Substitutions in a minibinder against an HTH arsR-type protein

The target is an HTH arsR-type domain-containing protein from the Terrabacteria group.

Target sequence: MTTVANPDTGRALDHPAREQIRVEAVLQALADPIRLRIVREIADRGELPCGVLDLPVSKSTCTHHYRVLRESGVIHQRCVGTSRMNTLRKEDLDALFPGLMDGVLAAPRD

Starting binder sequence: SEAKELYVRAWNAANIVEDLLGSKKRPEVSIEELQEYASAAREFYDAIKDSPEIEKEEKDEIIEKIEGLEKRIAALQ

Computed backbone of the complex, before any changes:
């Protein structure tokens, strides 16, 4: 359970601060078709629980993908009950790297 | 299916435990809080351990993870 000081706000996990986000880490995190699909789904829905996407990889591999995205600064994760909720750190990424995420999200899906 | 959903919930709860155990905020997380998440993961696993809808390999993977996390929590006491 997240800390009970704010029981309905969820517990934020470890994330880099905005000034700690590195462009090469973001680019590396996005250079994977599974992670790119996750990011697109988060952007489309605004918020996405872990595990709801039918991804063609094991749950262990999914765990790795979400952790890479969180540690790079692309997504924000918080605990809500036994769920992990994901949002895109769009404001941070737009401030640091103008146009980058817009270009990534606009890229054609095949 | 209900079994597939519970399997996902087992993974989510286990992953919360793992992330909190490795967190820079670890000292702020009580052992009771960790135990609550680990217990939830175990309950979700118990609900699906006999289901034919979840492959044996998938069951083995999640229970091995849960057991490892339970040992890490126990080591904190």
């Amino acid at each position: 359970m997240t800390t009970v000081a704010n029981p309905d706000t969820g517990r934020a996990l470890d994330h880099p601060a905005r000034e700690q986000i590195r462009v090469e880490a973001v680019l590396q995190a996005l250079a994977d078709p599974i992670r790119l699909r996750i990011v697109r789904e988060i952007a489309d829905r605004g918020e996405l629980p872990c595990g709801v996407l039918d991804l063609p990889v094991s749950k262990s591999t999914c765990t790795h993908h979400y952790r890479v995205l969180r540690e790079s600064g692309v997504i924000h994760q918080r605990c809500v009950g036994t769920s992990r909720m994901n949002t895109l750190r769009k404001e941070d990424l737009d401030a640091l790297f103008p146009g980058l995420m817009d270009g990534v999200l606009a890229a054609p899906r095949d | 299916s209900e079994a597939k959903e519970l399997y996902v919930r087992a993974w989510n709860a286990a992953n919360i435990v793992e992330d909190l155990l490795g967190s820079k905020k670890r000292p702020e997380v009580s052992i009771e809080e960790l135990q609550e998440y680990a217990s939830a993961a175990r309950e979700f696993y118990d609900a699906i351990k006999d289901s034919p809808e979840i492959e044996k390999e998938e069951k083995d993977e999640i229970i091995e993870k849960i057991e490892g996390l339970e040992k890490r929590i126990a080591a904190l006491q």

All structures and effects on binding described here are computed predictions, plausible but not measured.

The first step makes the substitutions K25N and E36S in the starting binder, and predicted binding is essentially unchanged. Binder K25, in a loop, grazes target A12 and D14, while asparagine grazes only D14. Position 36, in helix 2, has no lasting contact with either side chain. Elsewhere, binder D19 loses its packing against target L13. The starting design remains the template, the sequence on which the next step is made.

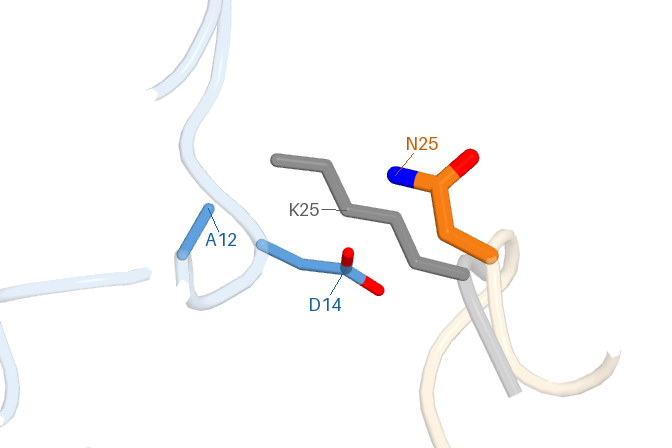
K25N beside target A12 and D14, with the old side chain gray, the new one orange and target residues blue. In every panel, a dashed line is a polar contact in that particular model; the description keeps to bonds found in a majority of the models.

I16V with L20S, both in helix 1, comes out far behind in the prediction. In the template, I16 rests against target C79, T82 and R84, and L20 against target R11. The variant cannot be placed reliably on the target. Both substitutions remove nonpolar surface, a likely cause, although their shares cannot be separated.

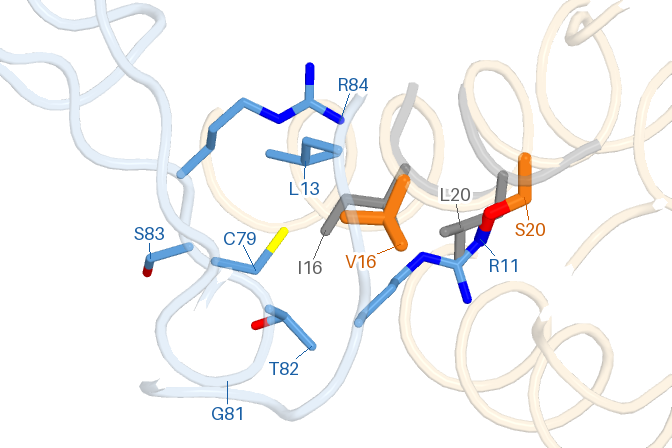
I16V and L20S, with target residues including R11, C79, T82 and R84.

D19Y, also in helix 1, brings a large predicted loss. The binder's aspartate forms salt bridges with target R67, R70 and R84 and lies against L13. Tyrosine offers this cluster of positive charges a bulky, neutral ring, which probably explains why no dependable binding arrangement emerges.

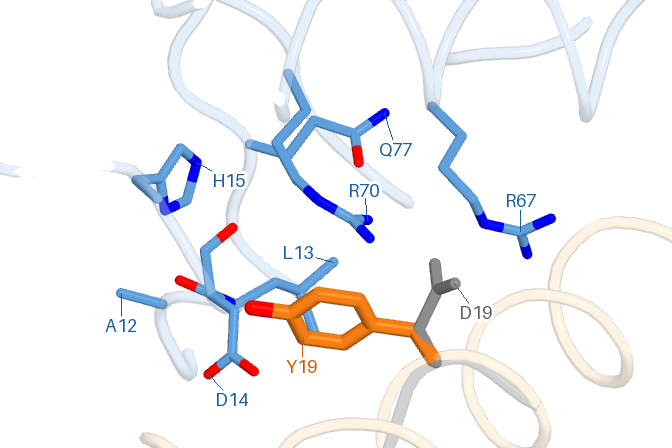
D19Y laid onto the template's pose, near target L13, R67 and R70.

S23R, in the loop after helix 1, is predicted to impair binding severely. The binder's serine hydrogen-bonds to target D14. Arginine could in principle pair with that aspartate, yet the variant's position on the target becomes uncertain. The site may suit a short hydrogen-bonding group better than a long side chain of complementary charge.

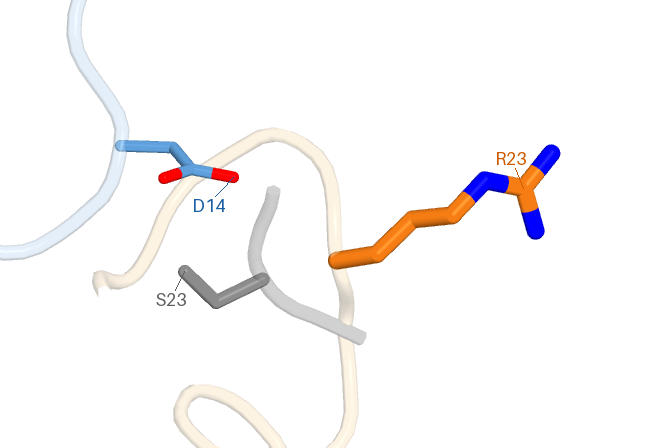
S23R laid onto the template's pose, beside target D14.

N15D, in helix 1, comes out far ahead in the prediction. The binder's asparagine hydrogen-bonds to target T63 and sits against T63 and R84. Aspartate, nearly identical in shape, keeps these contacts and adds a salt bridge with R84. The gain plausibly comes from placing a negative charge beside an arginine-rich surface without disturbing the fit. This variant becomes the template.

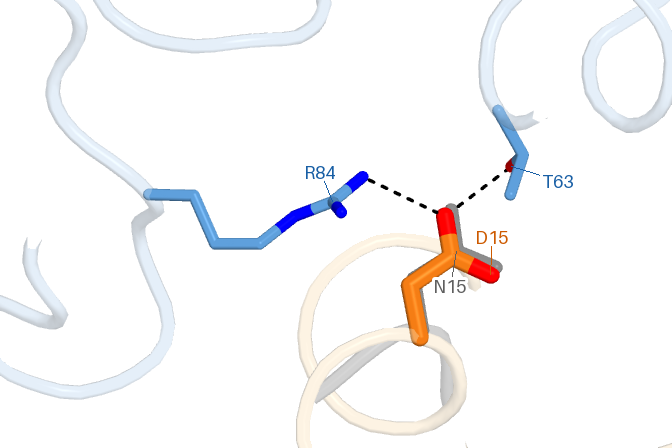
N15D with target T63 and R84.

D15K is predicted to weaken binding greatly. It replaces the aspartate that engages target T63 and R84 with a longer, positive side chain, and the complex is no longer well defined. Repulsion from R84 is a reasonable inference, since the predictions prefer negative to neutral here, and neutral to positive.

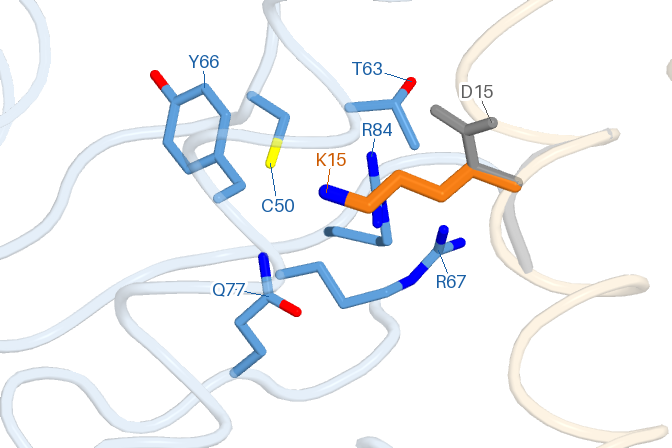
D15K laid onto the template's pose, near target T63, R67 and R84.

The pair D15P and E61D is far inferior by the score. The template's D15 bonds to target T63 and R84, and its E61, in helix 3, hydrogen-bonds to target S60. No trustworthy geometry is found for the variant. Proline removes the charge and tends to break helices, making it the likelier cause, but the shortening of E61 is not tested alone.

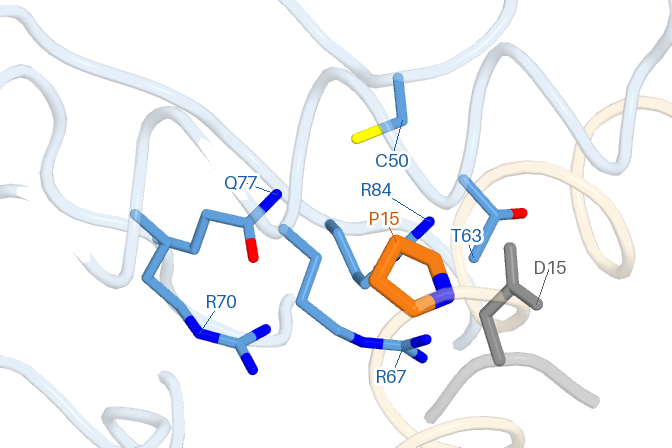
D15P laid onto the template's pose, near target C50, T63 and R84.

Combining D19E with L20I gives a predicted loss. Glutamate keeps the salt bridges to target R67 and R70 but not the one to R84. Isoleucine gives up leucine's packing on target R11 and only brushes L13, while binder K24 stops packing against target D14. Charge and hydrophobic character are conserved, so length or branching seems to matter at one or both positions.

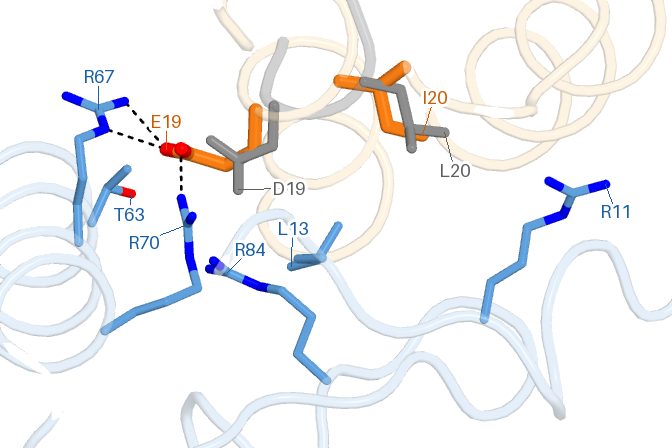
D19E and L20I, with target residues including R11, L13, R67, R70 and R84.

K25D with F44I comes out behind in the prediction. The binder's loop lysine only skims target A12, L13 and D14, whereas aspartate puts a negative charge near the negative D14. In helix 2, isoleucine loses the contact that F44 makes with target T82. Binder K24 again loses its packing on D14. Repulsion, lost packing or both could be responsible.

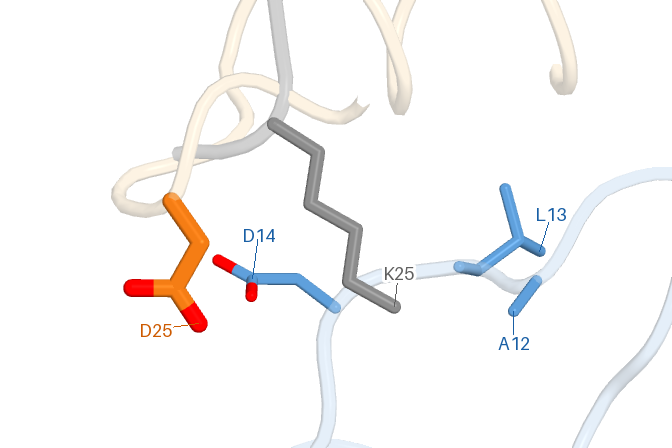
K25D with target A12, L13 and D14.

F44V, made alone, is predicted to weaken binding. Valine does not maintain the phenylalanine's contact with target T82, presumably because it is too short. A new hydrogen bond from the backbone of binder D15 to target R84 does not make up the difference.

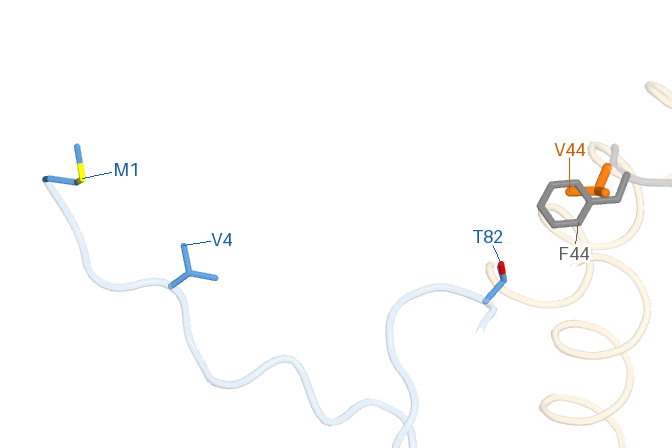
F44V with target M1, V4 and T82.

F44L is inferior by the score. Leucine is larger than valine but also loses touch with target T82, even as binder V8 gains packing on target K59 and binder N12 a hydrogen bond to target R84. Hydrophobicity alone appears insufficient at position 44, where the reach or flat face of the ring may be what counts.

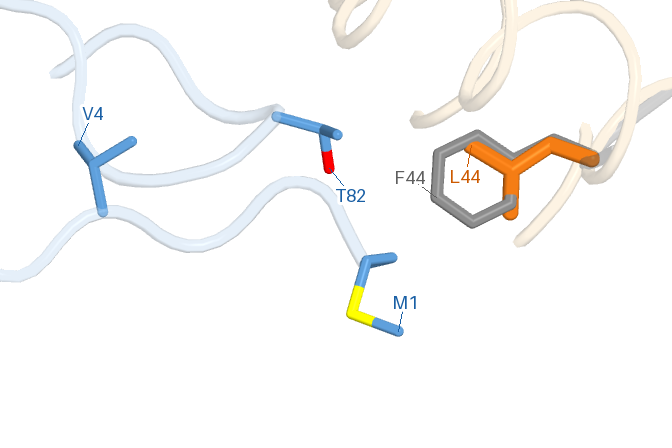
F44L with target M1, V4 and T82.

L20R together with S23Y produces a large predicted loss. Arginine preserves the packing on target R11 and adds a hydrogen bond to its backbone. Tyrosine, however, forfeits the serine's hydrogen bond to target D14 and makes only glancing contact with target E71. Neighbouring binder K24 loses both its backbone hydrogen bond and its packing with D14. Release of this loop is a likely explanation, though a cost from the arginine cannot be excluded.

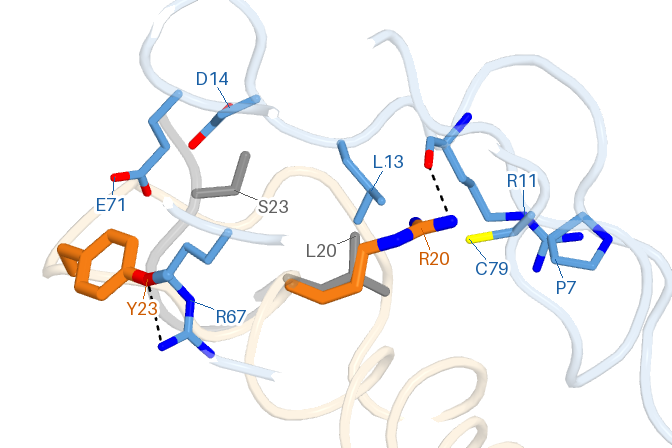
L20R and S23Y, with target residues including R11, D14 and E71.

Y7W with S23Y falls far behind in the prediction. In helix 1, tryptophan lies against target K59 as Y7 does. Binder Y23 now packs against target L13 and D14 and hydrogen-bonds to the D14 backbone, but K24 again loses its hold on D14, and binder E18 loses its salt bridge to target R67. New hydrogen bonds from binder W11 to target T63 and from the D15 backbone to target R84 do not compensate. Every variant with a large residue at position 23 fares much worse, which suggests that the loop needs a small one.

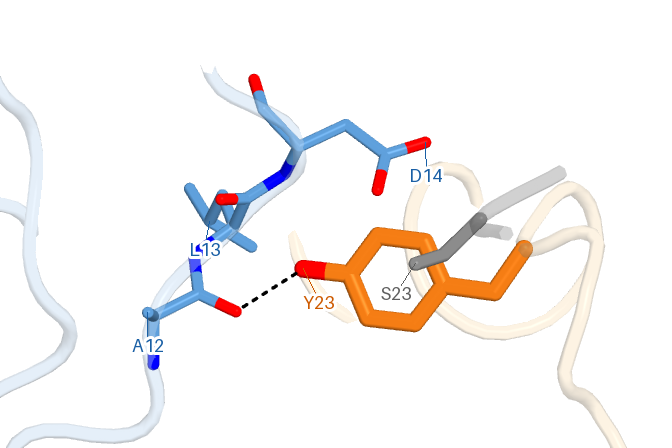
S23Y with target A12, L13 and D14.

E28D, further along the loop, is predicted to impair binding. Glutamate has only marginal contact with target R11, while aspartate forms a salt bridge with it. Binder K25 gains packing on target D14 and a hydrogen bond to the backbone of target H15, and K24 loses its packing on D14. These mostly favorable-looking changes do not explain the result.

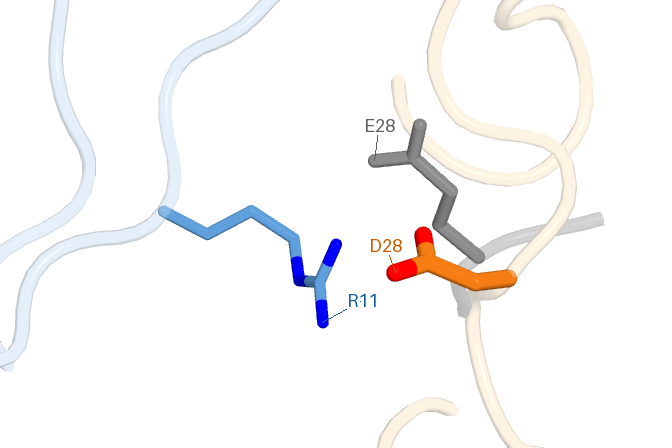
E28D with target R11.

E32D with E55K is predicted to strengthen binding. Neither position 32, in helix 2, nor position 55, in a loop, holds a contact with the target before or after. The added contact lies elsewhere, between binder I16 and target S83. Any effect is presumably indirect, and neither substitution can be credited alone. Both join N15D in the template.

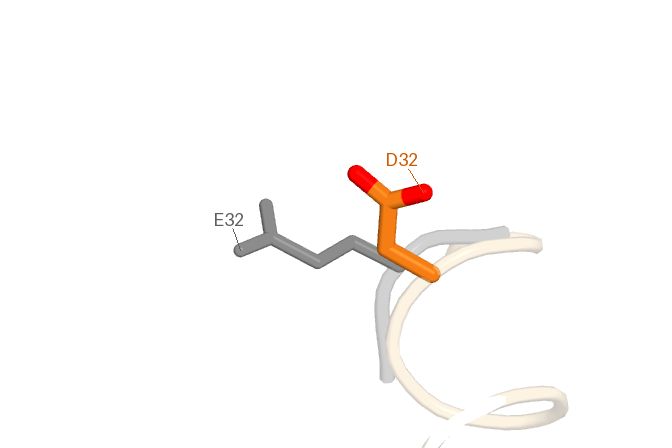
E32D, with no target residue close enough to be drawn.

I16Q brings a large predicted loss. The binder's isoleucine nestles against target C79, T82, S83 and R84. Glutamine keeps the packing only on C79, although it hydrogen-bonds to R84. The changes spread along helix 1: N12 loses its hydrogen bond to the backbone of target C50, D19 its packing on target R70, and L20 its packing on target T9. A full-sized nonpolar side chain here seems to seat the whole helix.

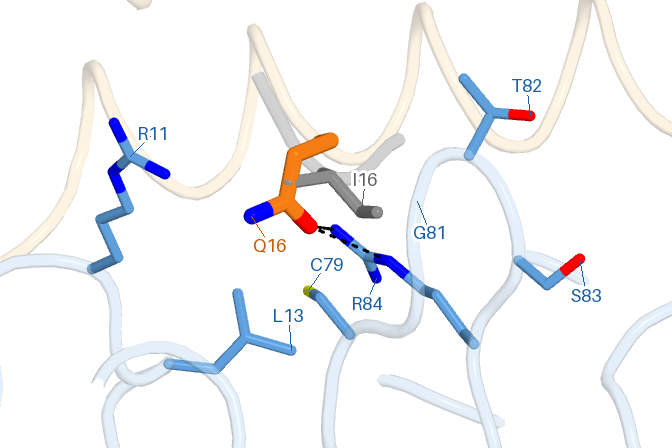
I16Q, with target residues including C79, T82, S83 and R84.

The best design overall carries N15D, E32D and E55K. It comes out far ahead of the starting binder in the prediction, and its interface is modelled with confidence.

Final binder sequence: SEAKELYVRAWNAADIVEDLLGSKKRPEVSIDELQEYASAAREFYDAIKDSPEIKKEEKDEIIEKIEGLEKRIAALQ

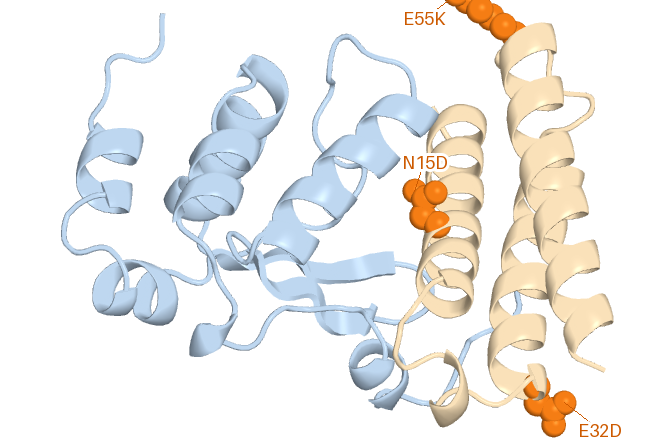
The whole final complex, with the target pale blue, the binder pale orange and the side chains that differ from the start as orange spheres.

Against this target, the predictions favor a helix that presents short acidic side chains to R67, R70 and R84. Binder D19 pairs with each of these arginines, assisted by E18 at R67. Aspartate is also the best residue tried at position 15, where it hydrogen-bonds to target T63. Its salt bridge to R84 is absent from the final model, so its benefit may reflect general charge complementarity more than one fixed pair.

Around these charges, the predictions favor nonpolar packing: isoleucine at binder position 16 against target C79 and T82 to R84, and phenylalanine at 44 against T82. Leucine at 20, which ends up against target T9 and A12, appears worth keeping, although it is never varied alone. In the loop, a small serine at 23 and the backbone of K24 hold target D14. The changes to avoid, by prediction, are lysine and probably proline at 15, tyrosine at 19, a polar residue at 16, bulk at 23 and smaller aliphatic side chains at 44.